# Reading the interface of a minibinder against ubiquitin carboxyl-hydrolase

The binder covers a largely helical surface of ubiquitin carboxyl-hydrolase, where nonpolar side chains lie among serines, threonines and basic residues. The target sequence shown may be one domain of the protein.

Target: MSDTKRKTGRPSKYSDEMAENICEKIANGRSLRSICAEDGMPTTSTVCKWLIENKEFSEQYARARDKQADYFAEEIIEIADSAEAESAAVAKAKLQIDARKWAASKIAPKKYGDKVEQQITGNLAIQADVKLSDLFLSDEE

Starting minibinder, 89 residues: SLLDSEGHYYIPVNIEEDENGNVYLEIYDIPSSDDDYPEEPARTIYLPRPPRSTSELTRILRENGFEPVEPPMIIDEGMYVFRVRPPQQ

The predicted pose of the binder on its target:
């Protein structure tokens, strides 16, 4: 094993540059698993170790995860706005939107799971004391 | 394993699904002082279905010889880090 071309050993030393790189990719919709599969990236175990050991990184990561939910929510709007008024295109857009709504609600449940859908359904945001399960029950229909 | 000030250590746990739809846990051991990176999990546990909650996942880990001391950190979809008590000593 050598590092003259490409290390087979993954990086194990925390650095601000690596943390920023990971968090940027998270914020842009990448899963941690896919990031850690790239050449020159730490393993998921190493990132977990850094999250445990470094409070600044764990806070940065949490912010990046929040931005990841926003990334999915923004994609929902683009998919809805760009869908053609054809039944097949609408059906495909619906599937894509549903997947992203689900992902955003799991990542940031306070932001995307605690509210009735406001701008997509044409209703105003309702600041109601509703459980997440109540929101998903109404969506099941 | 990385030990904290109370003598507990952390294990990453991933929930995975194979191409046939079988659900399993990958459990990793993070070396406390080594630079080794395991390419494979230290342990794999097949499940009849995905856990419905972190409480169920915690129970499954206890049934398999781990002693979680608190709810896990949720790192990403299907990716958790548990703080566990070392084997009985």
């Amino acid at each position: 094993m050598s590092d003259t071309k490409r290390k087979t050993g993954r990086p194990s030393k925390y650095s601000d540059e690596m943390a920023e790189n990971i968090c940027e990719k998270i914020a842009n919709g990448r899963s941690l698993r896919s990031i850690c599969a790239e050449d020159g990236m730490p393993t998921t175990s190493t990132v977990c170790k850094w999250l445990i050991e470094n409070k600044e990184f764990s806070e940065q990561y949490a912010r990046a995860r929040d931005k990841q939910a926003d990334y999915f929510a923004e994609e929902i709007i683009e998919i809805a706005d760009s869908a053609e008024a054809e039944s097949a295109a609408v059906a495909k857009a619906k599937l894509q939107i549903d997947a992203r709504k689900w992902a955003a609600s799991k990542i940031a449940p306070k932001k995307y799971g605690d509210k009735v859908e406001q701008q997509i359904t044409g209703n105003l945001a309702i600041q109601a004391d509703v459980k997440l399960s109540d929101l998903f029950l109404s969506d099941e229909e | 394993s990385l030990l904290d000030s109370e003598g507990h250590y952390y294990i990453p746990v991933n929930i995975e699904e194979d191409e046939n739809g079988n659900v399993y846990l990958e459990i990793y051991d993070i070396p406390s002082s080594d630079d080794d990176y395991p390419e494979e999990p230290a342990r794999t546990i097949y499940l009849p279905r995905p856990p419905r909650s972190t409480s169920e996942l915690t129970r499954i880990l206890r049934e398999n010889g781990f002693e979680p001391v608190e709810p896990p950190m949720i790192i990403d979809e299907g990716m958790y880090v548990f703080r566990v008590r070392p084997p009985q000593q």

Every structure and binding outcome here comes from prediction, and none from measurement. Each round edits the current lead, the best binder so far, which is initially the starting design.

## Strand 4 against the target's helices

Round 1 changes aspartate 76 to alanine. On binder strand 4, Asp76 touches target Leu32, hydrogen-bonds to its backbone and forms a salt bridge with target Arg65. Is predicted binding tighter, looser or the same?

Result: Looser. No reliable pose emerges, plausibly because alanine can make neither polar interaction.

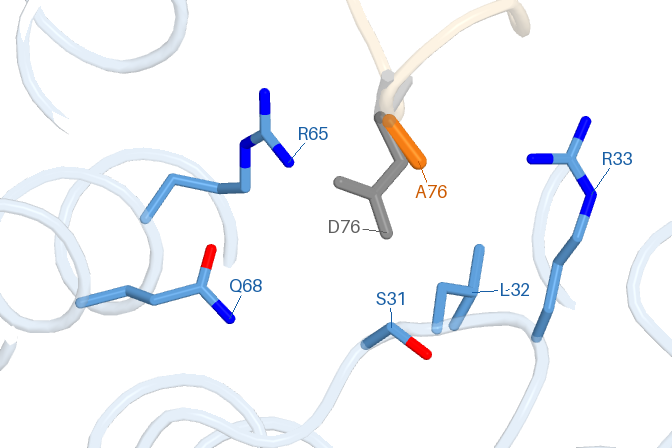
Aspartate 76 to alanine near target Leu32 and Arg65, with the old side chain gray, the new one orange and target residues blue. The close-ups each come from a single predicted structure, whose polar contacts are dashed; only those that persist from model to model count as bonds in the text.

Round 2 changes isoleucine 75 to aspartate. Also on strand 4, Ile75 rests against target Cys48, Leu51 and Tyr61, while its backbone hydrogen-bonds to Tyr61 and Arg65. How would this binder fare?

Result: Likely worse than the current lead. Its placement becomes uncertain, probably because burying a charge in this nonpolar patch is costly.

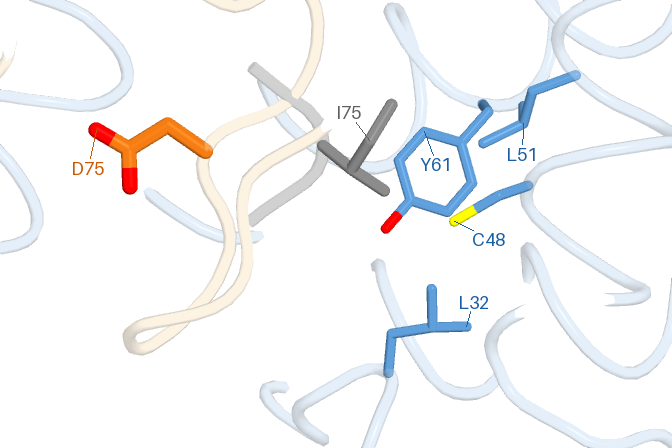
Isoleucine 75 to aspartate, with target Cys48, Leu51 and Tyr61.

Round 3 changes aspartate 76 to tyrosine and methionine 79 to glutamine. Asp76 engages target Leu32 and Arg65, and Met79, on strand 5, lies against target Arg33 and Thr44. What's the verdict?

Result: Unfavourable, with weaker predicted binding. The binder finds no dependable pose. Losing either the carboxylate or methionine's nonpolar contact could be responsible.

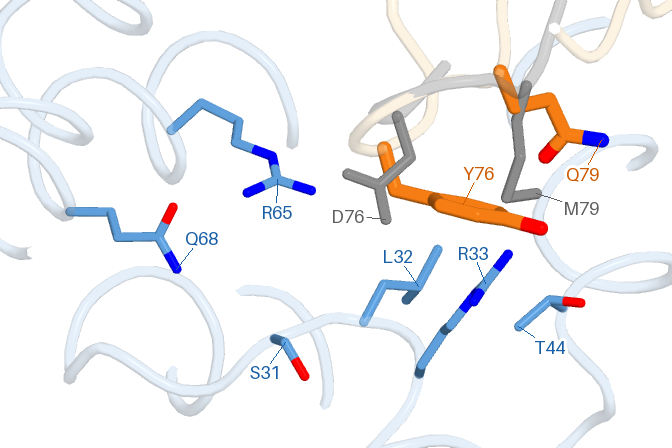
Aspartate 76 to tyrosine and methionine 79 to glutamine, with target Leu32, Arg33, Thr44 and Arg65.

Round 4 changes aspartate 76 to glutamate, lengthening the side chain that meets target Leu32 and Arg65. Is the binder improved?

Result: It appears so in prediction, and this becomes the current lead. Glu76 touches target Ser31 and Leu32, hydrogen-bonds to the backbones of Leu32 and Arg33, and makes its salt bridge with Arg33 instead of Arg65. The extra methylene seems to position the carboxylate better, although the pose shifts and sheds contacts elsewhere.

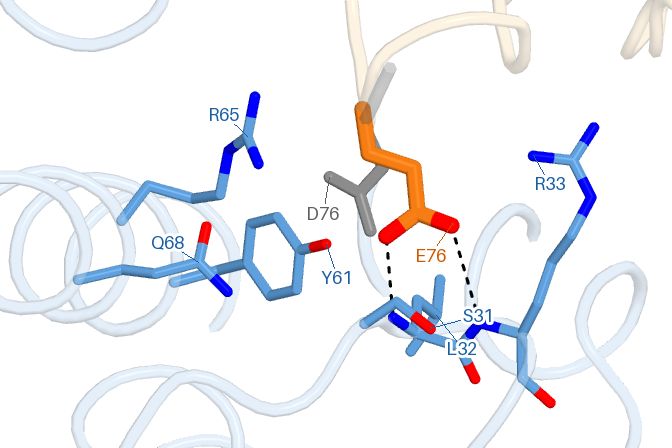
Aspartate 76 to glutamate, with target Ser31, Leu32, Arg33 and Arg65.

## Strand 5 and the surroundings of target Arg33

Round 5 changes tyrosine 37 to arginine and valine 81 to lysine. Loop residue Tyr37 touches target Ser45 and Thr46, and Val81, on strand 5, meets target Cys48 and Ile52. Is binding expected to tighten, loosen or hold?

Result: Loosen. Arg37 has no lasting partner, while Lys81 still touches target Ile52 and hydrogen-bonds to the backbone of Leu51. Poorer packing at either site may be the cause.

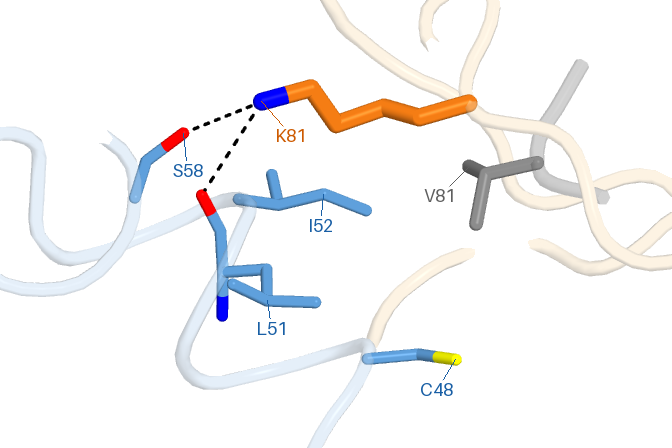
Valine 81 to lysine, with target Cys48, Leu51 and Ile52.

Round 6 changes methionine 79 to glutamate, where the binder leans on target Arg33 and Thr44. How would it compare with the current lead?

Result: Likely worse. Glu79 forms a salt bridge with target Arg33, but binder Glu16 loses its own, and methionine's packing disappears. The new charge seems only to replace an existing pairing at the cost of nonpolar contact.

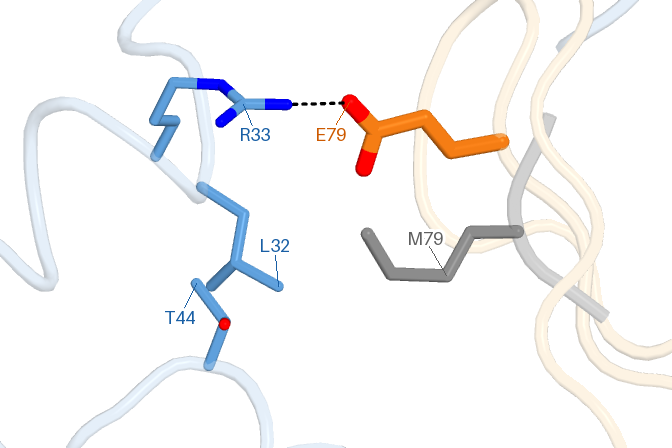
Methionine 79 to glutamate, with target Leu32, Arg33 and Thr44.

Round 7 changes asparagine 14 to glutamate and glutamate 77 to arginine. On strand 1, Asn14 grazes target Arg33 and Thr44. Loop residue Glu77 touches target Trp102, and its backbone hydrogen-bonds to Arg33. What's the verdict?

Result: Favourable: predicted binding improves, and both edits carry forward. Glu14 gains a salt bridge with target Arg33 and a hydrogen bond to Thr44, while Arg77 keeps its predecessor's contacts. Binder Ile30, Pro31 and Asp34 also gain contacts as the pose shifts. Better charge matching may help, but neither edit can be credited alone.

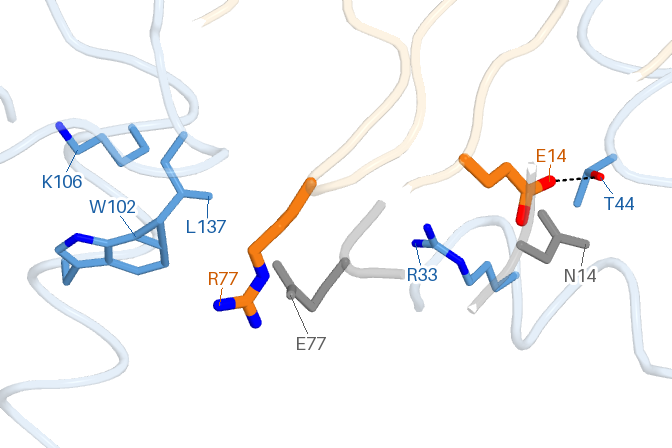
Asparagine 14 to glutamate and glutamate 77 to arginine, with target Arg33, Thr44 and Trp102.

## The binder's loops

Round 8 changes arginine 52 to lysine, at a binder loop position with no persistent target contact. Is the binder improved?

Result: It appears not; predicted binding worsens. Lys52 has no partner either, so local contacts offer no explanation. The pose does shift, and binder Asp34 loses hydrogen bonds to target Tyr14 and Trp50.

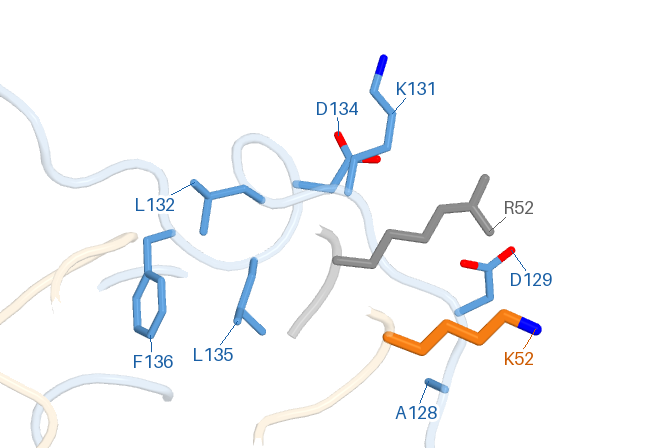
Arginine 52 to lysine, with target Asp129, Leu132 and Asp134.

Round 9 changes proline 31 to leucine and proline 50 to phenylalanine, both in binder loops. Pro31 sits against target Ser45, Thr46 and Lys49, whereas Pro50 makes no regular contact. Is computed binding tighter, looser or the same?

Result: Far looser. Neither new residue holds a target contact, and binder Ile30 and Asp34 lose interactions. Proline restricts the backbone, so either edit could disturb a useful loop shape.

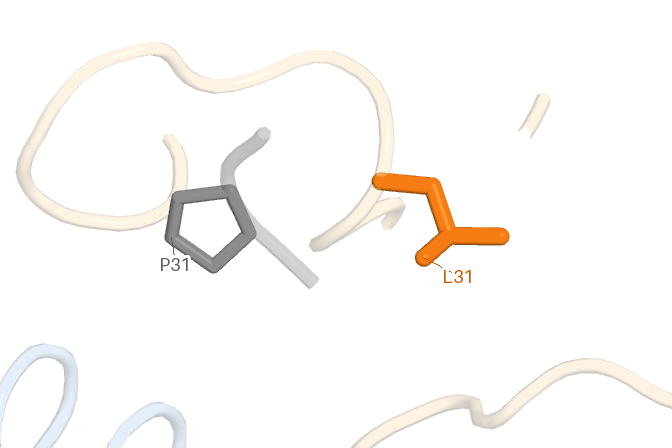
Proline 31 to leucine, with the old binder laid onto the new pose and no target residue near enough to draw.

## Strands 1 and 4

Round 10 changes glutamate 76 to tyrosine and valine 81 to isoleucine. Glu76 engages target Ser31, Leu32 and Arg33, and Val81 touches target Cys48 and Ile52. How would this binder fare?

Result: Likely far worse than the current lead, with no trustworthy pose. Losing the carboxylate is a reasonable suspect, though the larger isoleucine could contribute.

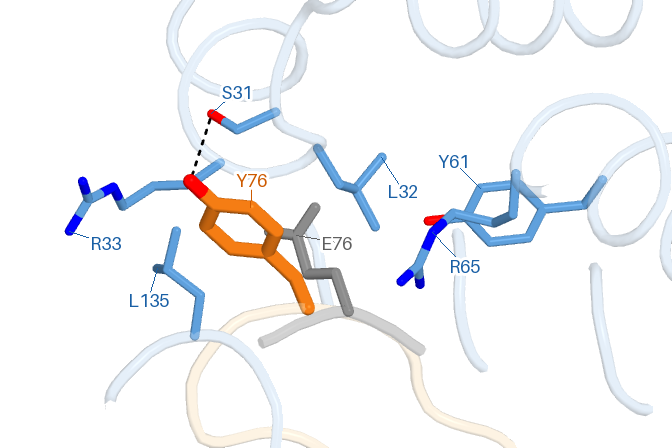
Glutamate 76 to tyrosine, with target Ser31, Leu32 and Arg33.

Round 11 changes proline 12 to glutamine. On binder strand 1, Pro12 touches target Cys48. What's the verdict?

Result: Favourable: modelled binding improves, and the edit joins the current lead. Gln12 keeps the Cys48 contact and hydrogen-bonds to target Thr44 and Ser45, suggesting that its amide suits this polar spot. In the shifted pose, binder Glu14 gives up its bonds to target Arg33 and Thr44.

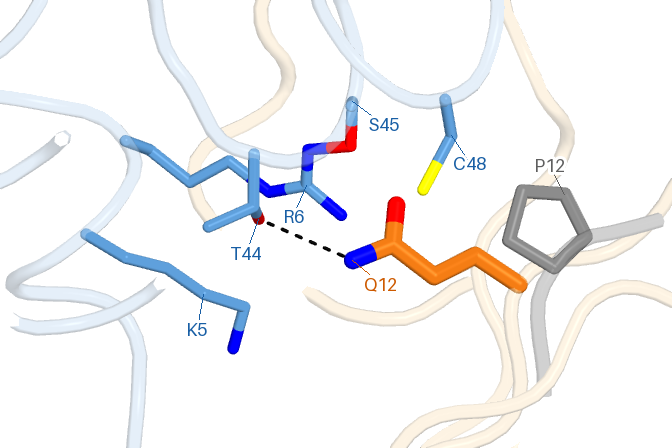
Proline 12 to glutamine, with target Thr44, Ser45 and Cys48.

Round 12 changes glutamate 76 to leucine. Glu76 hydrogen-bonds to the target backbone at Leu32 and Arg33 and pairs with Arg33's charge. Is the binder improved?

Result: It appears not; predicted binding worsens greatly. Leu76 still touches both residues but makes no polar bonds, and binder Gly78 loses its backbone hydrogen bond to target Arg33. Filling the space seems a poor substitute for the carboxylate.

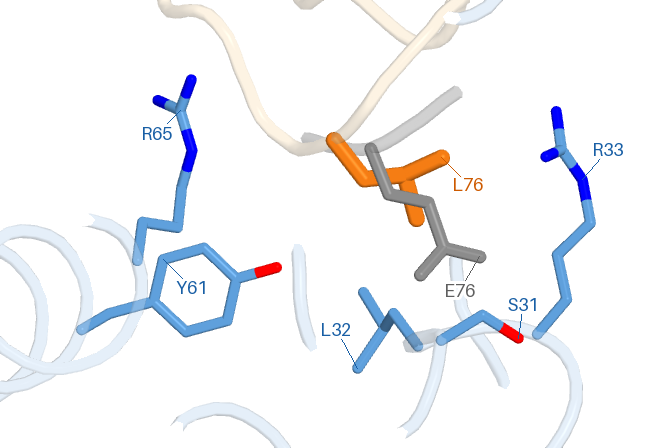
Glutamate 76 to leucine, with target Ser31, Leu32 and Arg33.

## Near the ends of the target chain

Round 13 changes glutamate 14 to phenylalanine. In the current lead, Glu14 lies against target Lys5 and forms a salt bridge with it. Is predicted binding tighter, looser or the same?

Result: About the same, so Glu14 stays. Phe14 only brushes target Arg33 and Thr44. The salt bridge may be dispensable, or offset by new contacts from binder Thr54 and Arg77 to target Leu137 and Phe136, respectively.

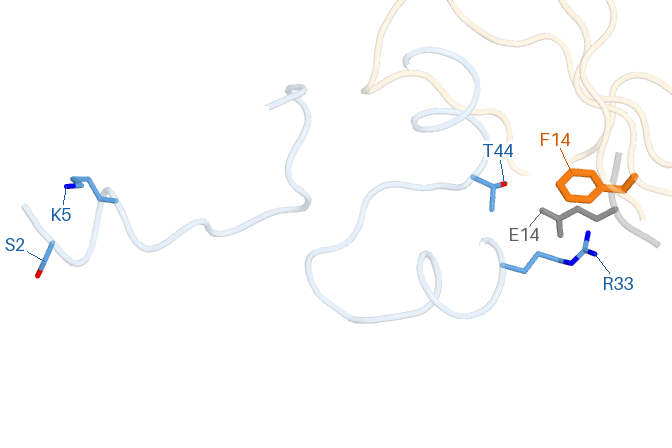
Glutamate 14 to phenylalanine, with target Lys5, Arg33 and Thr44.

Round 14 changes tyrosine 24 to methionine. On binder strand 2, Tyr24 has no consistent target partner. How would this variant fare?

Result: Likely on par with the current lead, which is kept. The pose shifts, but Met24 is also unengaged, suggesting that the position lies outside the working interface.

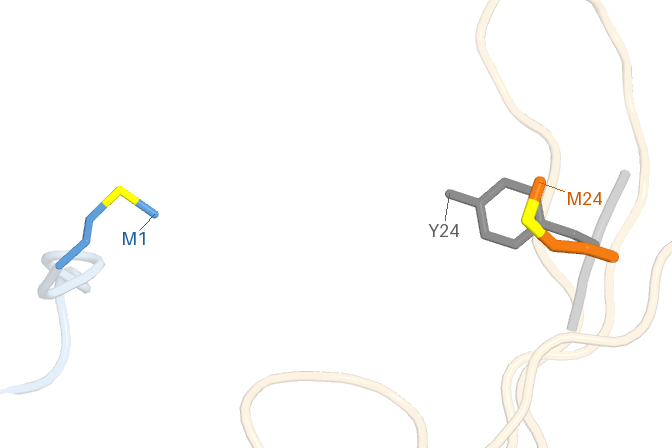
Tyrosine 24 to methionine, with target Met1.

Round 15 changes threonine 54 to methionine. On binder helix 1, Thr54 just reaches target Asp139. What's the verdict?

Result: Neutral. Predicted binding is essentially unchanged, and Thr54 stays. Met54 skims target Leu132, Ser138 and Asp139, probably too lightly to matter.

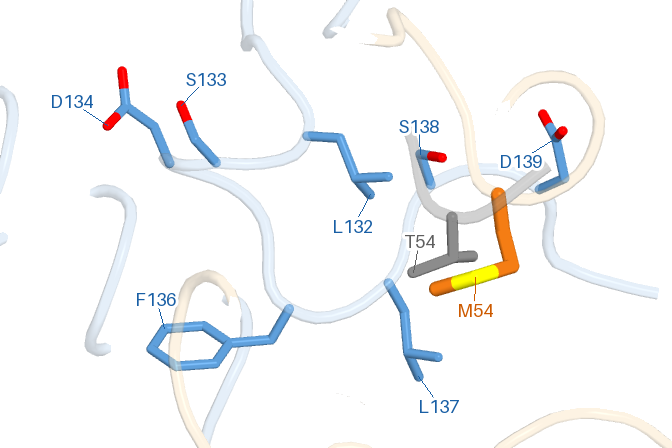
Threonine 54 to methionine, with target Leu132, Ser138 and Asp139.

## Around target Cys48

Round 16 changes glutamine 12 to threonine and serine 53 to histidine. Gln12 hydrogen-bonds to target Thr44 and Ser45 and touches Cys48, while loop residue Ser53 grazes target Ser138 and Asp139. Is the binder improved?

Result: It appears not; computed binding worsens. Thr12 makes only faint contact with target Cys48, as does His53 with target Leu137 and Ser138. Threonine may be too short to make glutamine's hydrogen bonds, though the paired edit leaves the cause open.

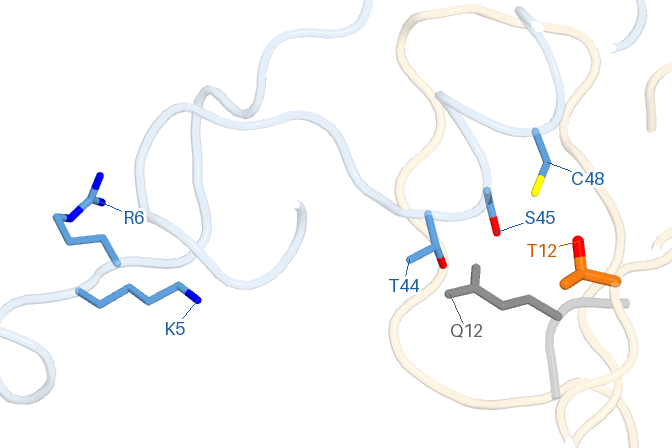
Glutamine 12 to threonine, with target Thr44, Ser45 and Cys48.

Round 17 changes isoleucine 75 to arginine. Ile75 nestles against target Cys48 and Tyr61, with a backbone hydrogen bond to the latter. Is modelled binding tighter, looser or the same?

Result: Looser. Arg75 trades those contacts for a salt bridge with target Asp139 and a backbone hydrogen bond to Arg65. As with aspartate, a charged side chain seems unable to replace isoleucine's nonpolar fit.

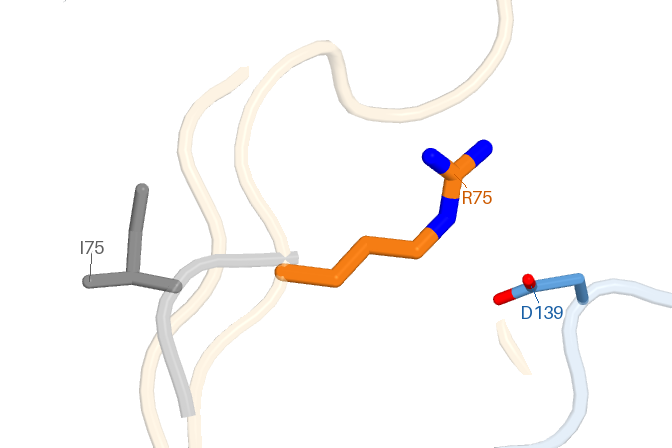
Isoleucine 75 to arginine near target Asp139, with the old binder laid onto the new pose.

Round 18 changes glutamine 12 to phenylalanine, at the binder position that meets target Thr44, Ser45 and Cys48. How would it compare with the current lead?

Result: Likely far worse. Phe12 keeps the Cys48 contact, but its ring cannot supply glutamine's hydrogen bonds, which probably explains much of the drop. Binder Asp34 also loses its hydrogen bond to target Trp50.

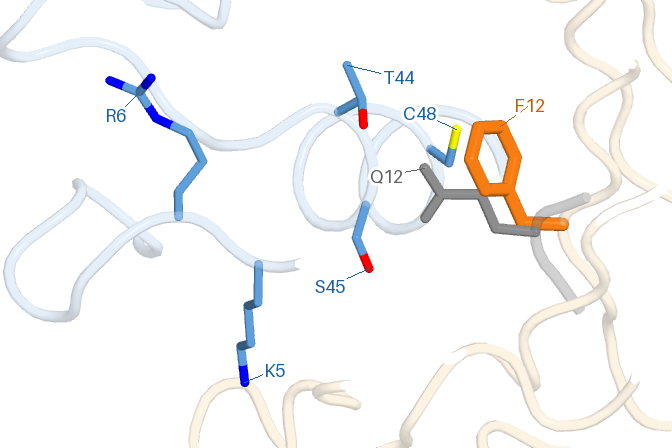
Glutamine 12 to phenylalanine, with target Thr44, Ser45 and Cys48.

## What this target wants from a binder

The best design overall comes from round 11 and is predicted to bind far better than the start. It carries proline 12 to glutamine, asparagine 14 to glutamate, aspartate 76 to glutamate and glutamate 77 to arginine.

Final design: SLLDSEGHYYIQVEIEEDENGNVYLEIYDIPSSDDDYPEEPARTIYLPRPPRSTSELTRILRENGFEPVEPPMIIERGMYVFRVRPPQQ

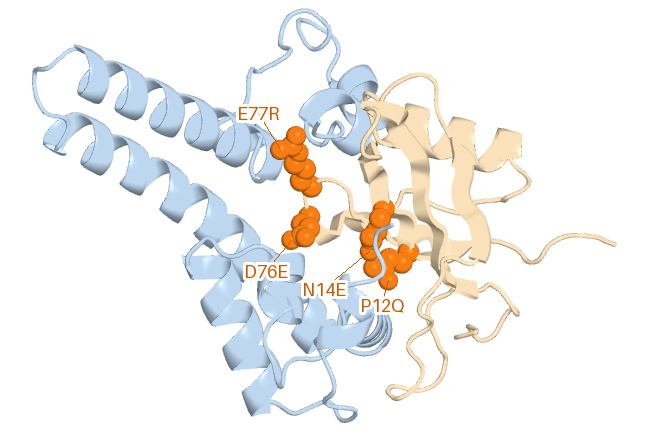
The whole final complex, with the target pale blue, the binder pale orange and side chains that differ from the start as orange spheres.

The predictions favor a carboxylate at binder position 76, preferably glutamate, which reaches target Arg33 and the backbone beside it. At binder position 75 they favor nonpolar isoleucine against target Cys48 and Tyr61, and at position 12 glutamine, long and polar enough to hydrogen-bond to target Thr44 and Ser45. Methionine is preferred to glutamate at binder position 79, even beside target Arg33.

Support for binder Pro31, Val81 and the combination of Glu14 with Arg77 is less direct, because it comes from paired edits. Binder positions 14, 24 and 54 each tolerate the nonpolar replacement tried.

The predictions argue against removing the acid at binder position 76, placing either charge at 75, or putting phenylalanine at 12. They also favor caution in the loops, where even a conservative edit with no direct target contact can weaken modelled binding.